# Reshaping a minibinder against a DM2 domain-containing protein

The target was a DM2 domain-containing protein.

Target sequence: MAKTTTKSPAKDGAKSADKSTDAAAEKPAKGKKVAAPKAEGAKPNALQQPLKPSPELAAVVGEASLPRGEVVSKVWEYIKKHELQNPENKREILADDKLKKVFGKDKCTMFEMNKHLAAHLKSA

Starting binder: SKKKKLYRKQKKETEKDLKKIERKYRKILAKGPGGANQEKLLELYAMIISARINLEDLDKAIQ

In silico complex, binder last:
């Protein structure tokens, strides 16, 4: 008869997965405002893979390995903080000394910038 | 004013580009996990994030 109380499997269905998901939430404190595009159908780990910045890019975003989306967001934080957008054309980034080393030139569009960032990132 | 007209034009231009980029992104996603398309997917992913951030900035500047 005491064994019947152990048959209550409701407690078995409790939250075995809760803890692992909670631990991962702390990194993207900044990227919350702008939604990243959905990754359905892609290799999801490729978008979440931590990437190590080159020394040149690390001067802008830090040395920590980060997912690609977070690197892009951190570069934009730097651009806004240092007011590096062309005031006549906000689609254009005017490189300071640090970004010149990443872009290899004095200015580029925000779309061109992402190609330069990709060249400065590798798998951690 | 003249500055706000410039920003509205840039907003429309960025919205048009974002739609094209998102369309290309969805097409590559629909092909499934193919190694040959992964580099392009990652590039488009970053471009979408940049365009969305830029639109937010333009909206604030137009207000």
């Amino acid at each position: 008869m005491a064994k019947t109380t152990t048959k209550s499997p409701a407690k078995d269905g409790a939250k075995s997965a809760d803890k692992s998901t909670d631990a991962a939430a702390e990194k993207p404190a900044k990227g919350k405002k702008v939604a990243a595009p959905k990754a359905e159908g892609a290799k999801p780990n490729a978008l979440q893979q931590p990437l190590k910045p080159s020394p040149e890019l690390a001067a802008v975003v830090g040395e920590a390995s980060l997912p690609r989306g977070e690197v892009v967001s951190k570069v934009w934080e730097y651009i806004k903080k240092h007011e590096l957008q062309n005031p006549e054309n906000k689609r254009e980034i005017l490189a300071d000394d640090k970004l010149k080393k990443v872009f290899g030139k004095d200015k580029c569009t925000m779309f061109e910038m992402n190609k330069h960032l990709a060249a400065h990132l590798k798998s951690a | 004013s003249k500055k706000k007209k410039l920003y509205r034009k840039q907003k429309k231009e960025t919205e048009k580009d974002l739609k094209k980029i998102e369309r290309k992104y969805r097409k590559i996603l629909a092909k499934g996990p193919g190694g040959a398309n992964q580099e392009k997917l990652l590039e488009l992913y970053a471009m979408i994030i940049s365009a969305r951030i830029n639109l937010e900035d333009l909206d604030k500047a137009i207000q």

All structures and binding changes described here were predicted by computer, not measured.

## The middle of helix 2

The first swap, p.Ser50Ala, was predicted to reduce affinity relative to the starting binder. Serine had hydrogen-bonded to target Trp76 and Asn114. Alanine still rested against Trp76 but made neither bond, which suggested that the hydroxyl mattered.

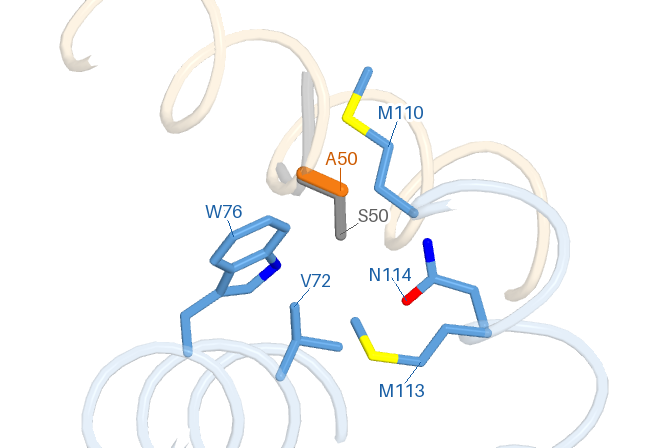
The p.Ser50Ala swap, with the old side chain gray, the new one orange and target residues, including Trp76 and Asn114, blue. In every panel, a dashed line is a polar contact in that particular model; some don't hold up in repeat predictions, and the text doesn't count them.

With p.Tyr45Ile, the modelled complex seemed more loosely bound. Tyrosine had touched target Ala36, Pro37 and Leu47. Isoleucine kept only Leu47, and other binder contacts with target Ala35 and Pro37 vanished. A branched aliphatic chain may have fitted here less well than a flat ring.

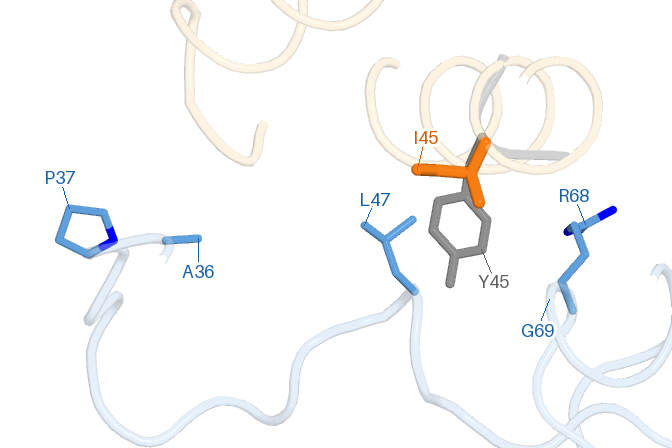
The p.Tyr45Ile swap beside target Ala36, Pro37 and Leu47.

## Along helix 1

The candidate carrying p.Tyr25Val/p.Leu29His was a weaker predicted hit than the current lead, still the starting binder. The old residues had lain along the target stretch from Pro37 to Ala42, whereas neither replacement found a lasting partner. That loss plausibly hurt, though the two swaps could not be separated.

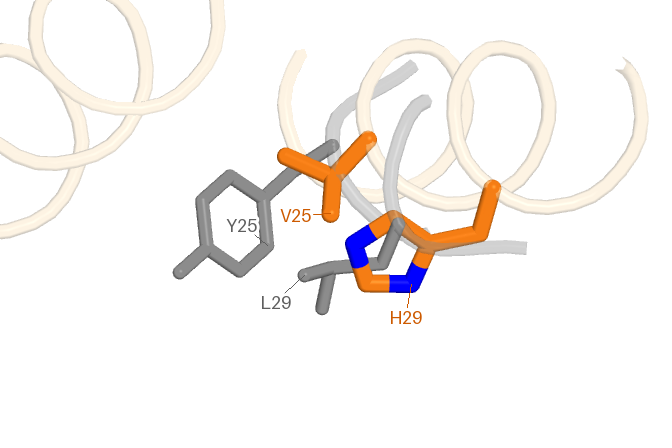
The p.Tyr25Val/p.Leu29His swaps, with the old binder overlaid on the new pose.

With p.Asp17Trp, the binder was expected to hold the target about as firmly. Tryptophan gave up a salt bridge to target Arg91 but stayed against target Phe111. Contacts elsewhere were both gained and lost, perhaps balancing out, and the swap was not kept.

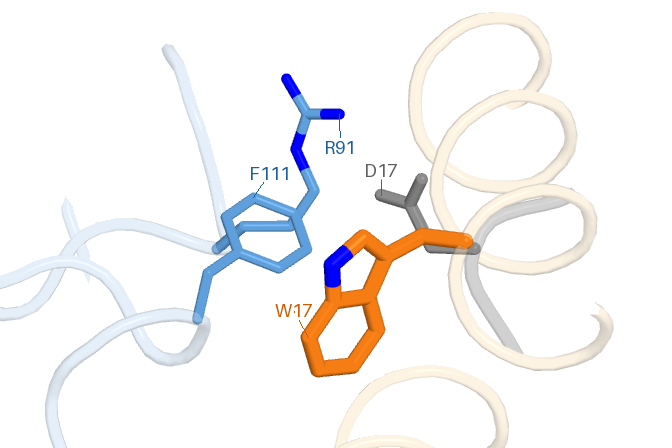
The p.Asp17Trp swap with target Arg91 and Phe111.

## Across both helices

Against the current lead, p.Lys3Arg/p.Tyr45His was computed to bind better. Lysine had only grazed target Pro87 and Glu88; arginine leaned on the proline and formed a salt bridge with the glutamate. Histidine kept target Leu47, and binder Ile49 gained target Gly69.

Histidine shed the same contacts with target Ala35 to Pro37 as isoleucine had, so these were apparently not essential. The new salt bridge, the retained ring or both may have helped. This candidate became the current lead.

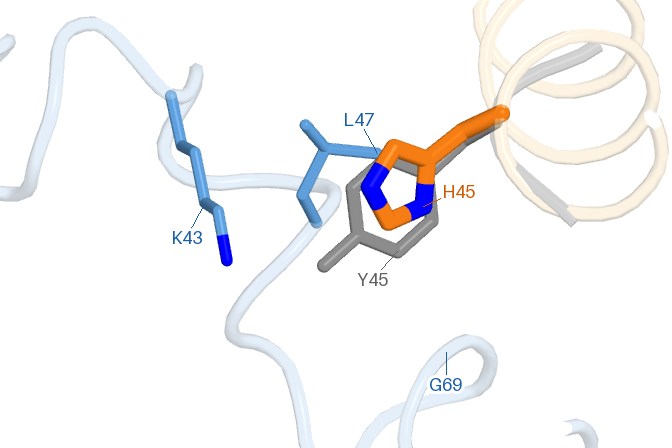
The p.Tyr45His swap near target Lys43, Leu47 and Gly69, with the old binder overlaid on the new pose.

The pair p.Thr14Asp/p.Glu43Asp pushed predicted binding downward. The aspartates formed salt bridges with target Arg91 and Arg68, respectively. However, threonine's contact with target Met110 disappeared, and binder Gln10 and Glu13 lost their hold on Arg91. The new charge pairs may have cost more than they returned.

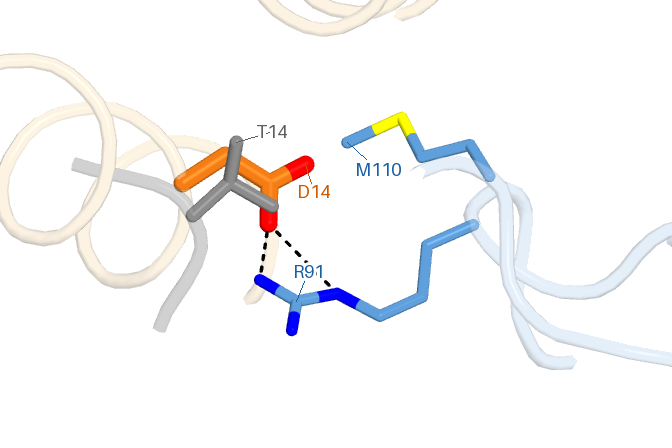
The p.Thr14Asp swap with target Arg91 and Met110.

Compared with the current lead, p.Tyr7Arg/p.Ala51Ser was predicted to reduce affinity greatly. Arginine preserved tyrosine's hydrogen bond to the target Pro87 backbone but put a positive charge beside target Lys90. Serine scarcely reached target Phe111, against which alanine had sat. Charge repulsion and poorer nonpolar packing were both plausible causes.

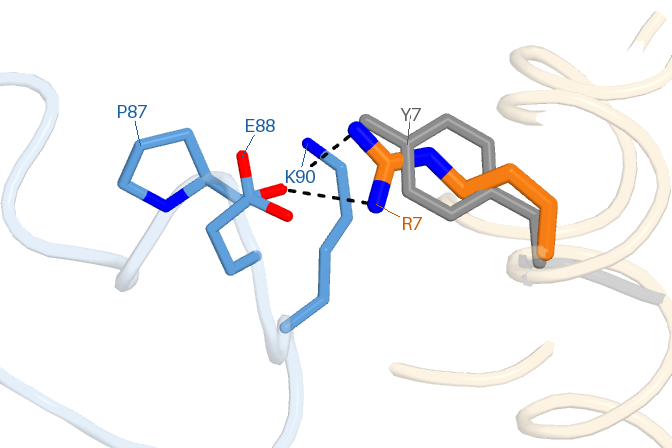
The p.Tyr7Arg swap near target Pro87, Glu88 and Lys90, with the old binder overlaid on the new pose.

## Around target Arg68 and Arg91

With p.Glu13Trp/p.Glu39Asp, the modelled complex seemed about as tightly bound. Tryptophan replaced a salt bridge to target Arg91 with packing, while the shorter aspartate lost the bridge to target Arg68. Neither bridge appeared indispensable, and the current lead stayed unchanged.

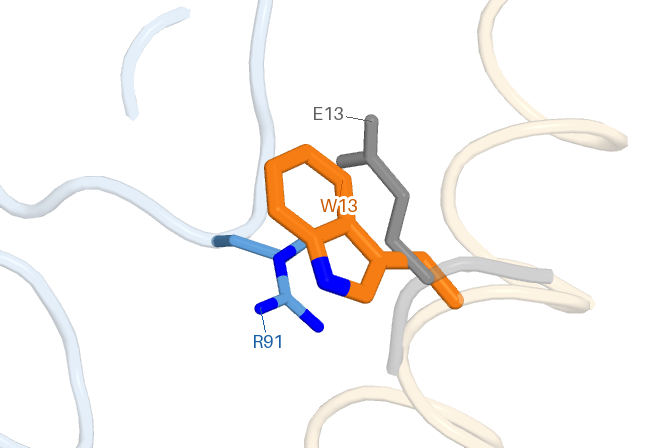
The p.Glu13Trp swap beside target Arg91.

The p.Glu39Asp/p.Ala46Met candidate was a weaker predicted hit. Aspartate again lost target Arg68. Alanine had nestled against target Asn114, bonding to it through the backbone; methionine lost that bond and reached additional target residues, Arg68, Val72, Leu117 and Ala118, as the binder shifted. Since the previous pair had tolerated p.Glu39Asp, methionine's bulk was the likelier cause, though it was not tested alone.

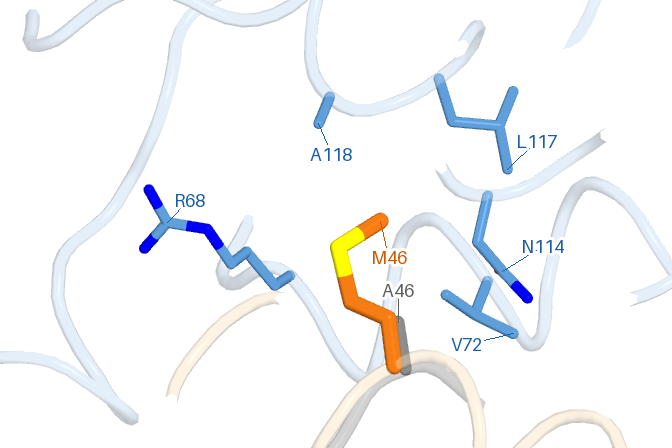
The p.Ala46Met swap among target Arg68, Val72, Asn114, Leu117 and Ala118.

With p.Thr14Asp alone, the binder was expected to hold the target less firmly. Threonine's hydrogen bond to target Arg91 again became a salt bridge, target Met110 was released, and binder Gln10 and Glu13 lost contacts. This swap therefore sufficed to do harm, perhaps because the added acid competed for an arginine that was already well engaged.

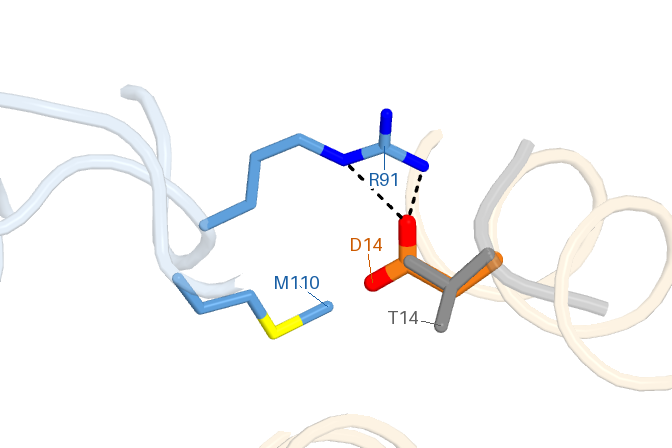
The single p.Thr14Asp swap with target Arg91 and Met110.

## The binder's loop and the target's Lys90–Phe111 surface

Set against the current lead, p.Gly32Trp/p.Glu39Tyr came out roughly equivalent in predicted binding and was not kept. In the binder's loop, glycine had made no lasting contact, and tryptophan merely brushed target Ala42, Lys43 and Pro44. Tyrosine gave up the salt bridge to target Arg68, which again appeared expendable.

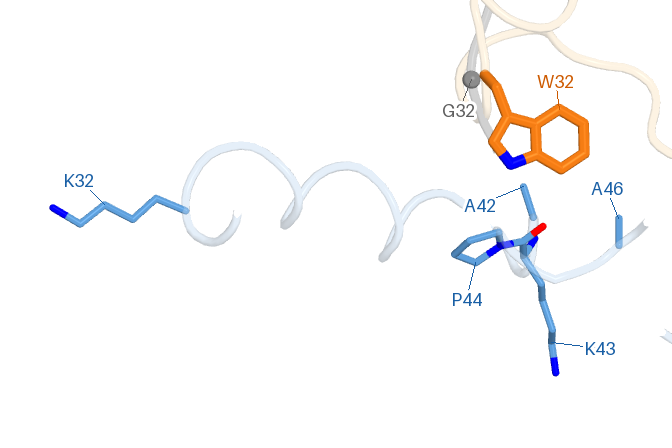
The p.Gly32Trp swap near target Ala42, Lys43 and Pro44.

The pair p.Leu29Asp/p.Asn54Asp pushed predicted binding sharply downward. Binder position 29 traded packing against target Pro44 for a salt bridge with target Lys43. Position 54 kept target Met110 but lost its hydrogen bond to the target Lys90 backbone, probably because aspartate lacks asparagine's donor group. Either swap could have driven the drop.

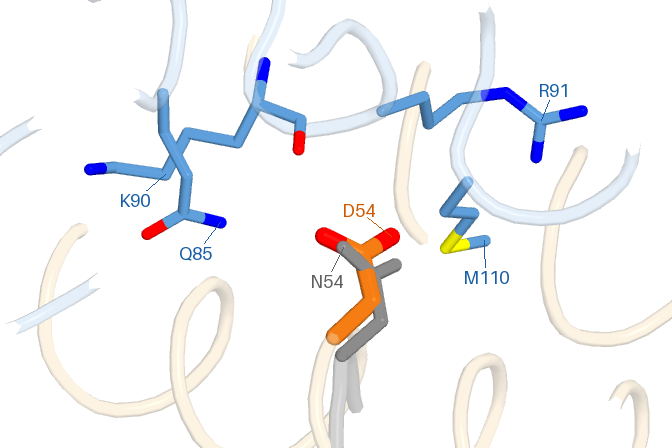
The p.Asn54Asp swap with target Gln85, Lys90, Arg91 and Met110.

The swap p.Ile21Phe was predicted to enhance affinity over the current lead. Both side chains touched target Phe111 from helix 1, but a broad aromatic ring may have matched it better. The binder also repositioned, bringing its Met47 against target Asn114 and Lys115, while its Thr14 left target Met110. This candidate became the current lead.

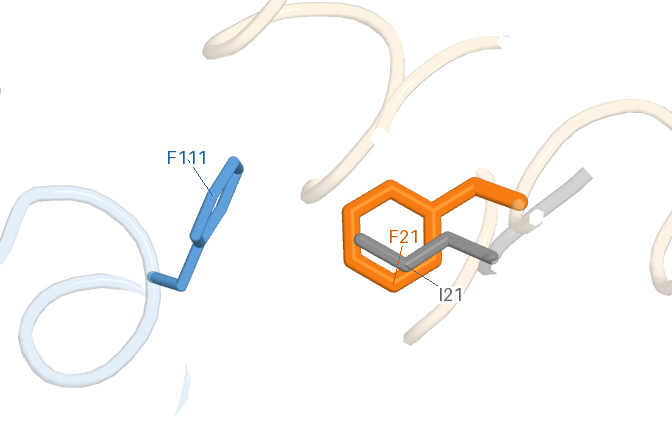
The p.Ile21Phe swap beside target Phe111.

With p.Leu58Glu, the modelled complex seemed far more loosely bound. Leucine, late in helix 2, had pressed against target Lys90. Glutamate hardly reached it and formed no salt bridge; the binder moved, and its Ala61 also lost Lys90. Lysine has a long hydrocarbon stem, which here apparently favored a nonpolar neighbor over an opposite charge.

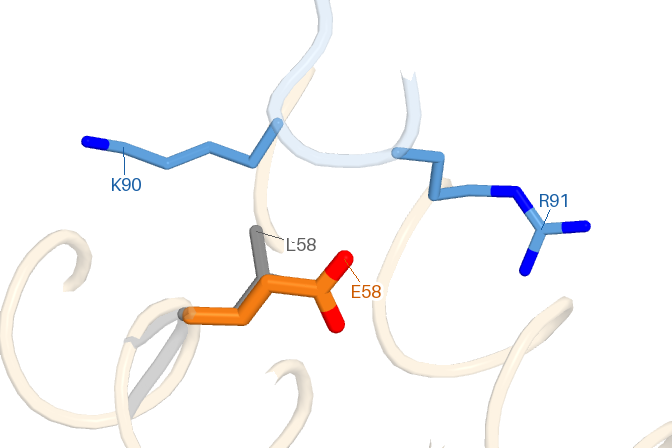
The p.Leu58Glu swap near target Lys90 and Arg91, with the old binder overlaid on the new pose.

The p.Asn54Gln candidate was a much weaker predicted hit. Glutamine retained the bond to the target Lys90 backbone and the contact with target Met110, and added target Arg91. These contacts did not explain the drop, although a shifted pose hinted that the extra length was hard to accommodate.

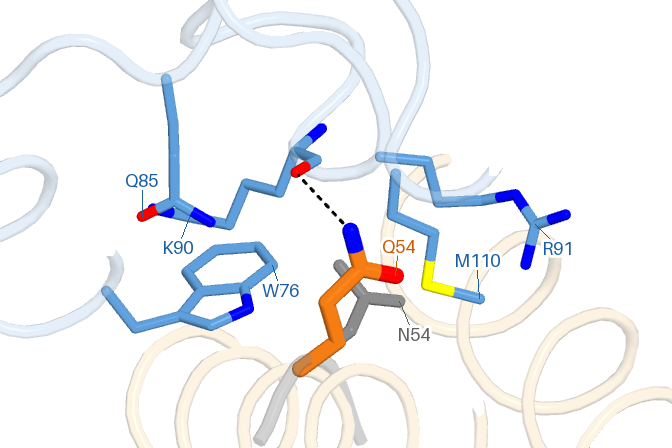
The p.Asn54Gln swap among target Trp76, Lys90, Arg91 and Met110.

## The end of helix 1 and the center of helix 2

With p.Leu29Trp/p.Ile48Phe, the binder was expected to hold the target far less firmly. Tryptophan lost leucine's contact with target Pro44, and binder position 48 had no stable target partner before or after. The pose changed, possibly because the larger rings disturbed the fit between the binder's own helices.

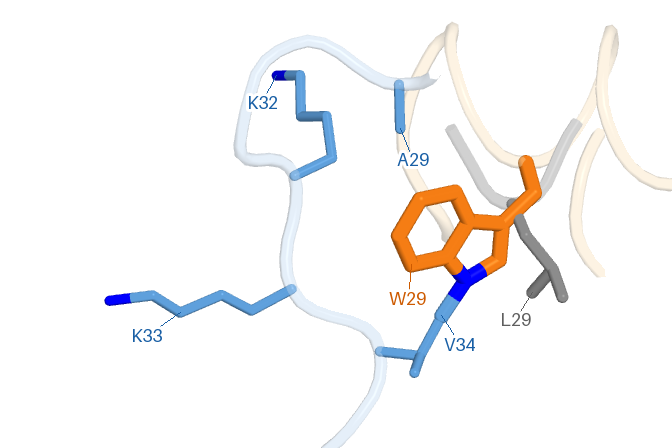
The p.Leu29Trp swap near target Lys32, Lys33 and Val34, with the old binder overlaid on the new pose.

Against the current lead, p.Ile49Glu/p.Ser50Asn was computed to bind far worse. Glutamate kept target Val72, lost Gly69 and hydrogen-bonded to Ser73. Asparagine preserved serine's bonds to target Trp76 and Asn114 and added one to the target Met110 backbone. Yet the binder shifted, and its Met47 left target Asn114 and Lys115. Burying a charge or crowding a small site may have outweighed the added bonds.

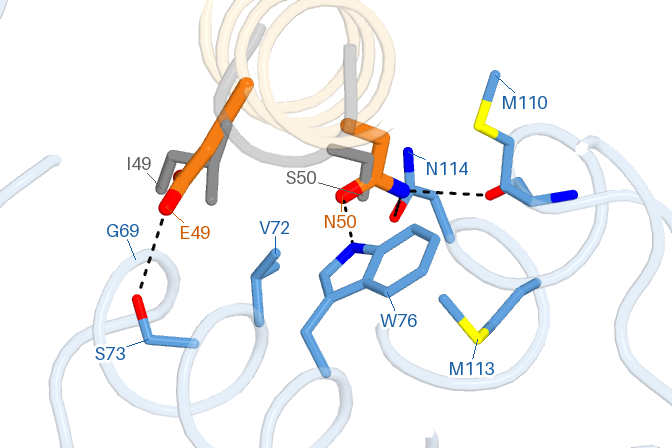
The p.Ile49Glu/p.Ser50Asn swaps among target Val72, Ser73, Trp76, Met110 and Asn114.

## The whole interface

The best design carried p.Lys3Arg/p.Ile21Phe/p.Tyr45His. It was predicted to bind far better than the starting binder, with a confidently modelled interface.

Final binder: SKRKKLYRKQKKETEKDLKKFERKYRKILAKGPGGANQEKLLELHAMIISARINLEDLDKAIQ

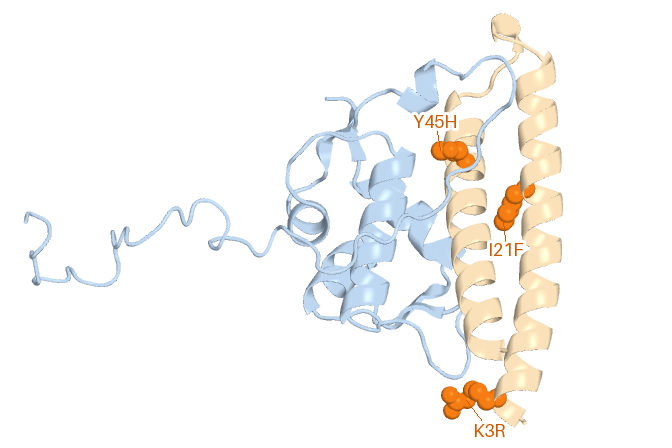
The final complex, with the target pale blue, the binder pale orange and side chains that differ from the start as orange spheres.

Around target Trp76, Phe111 and Asn114, the predictions favored an aromatic ring at binder position 21 and a small hydroxyl at 50. Paired swaps suggested, less certainly, keeping alanine at 46 and 51 and a nonpolar residue at 49, along with leucine at 29 against target Pro44.

Along the target loop from Pro87 to Arg91, they favored binder Thr14, Asn54 and Leu58, supplying a neutral hydroxyl, a short amide and a nonpolar chain, and probably Tyr7. Binder Arg3 at this loop and His45 against target Leu47 were favored as a pair.

The models tolerated changes at binder positions 13, 17, 32 and 39. They argued against acids at 14 and 58, extra length at 54 and, more tentatively, bulk at 46 or positive charge beside target Lys90. An added salt bridge or hydrogen bond was no guarantee of stronger predicted binding when existing packing was lost along the way.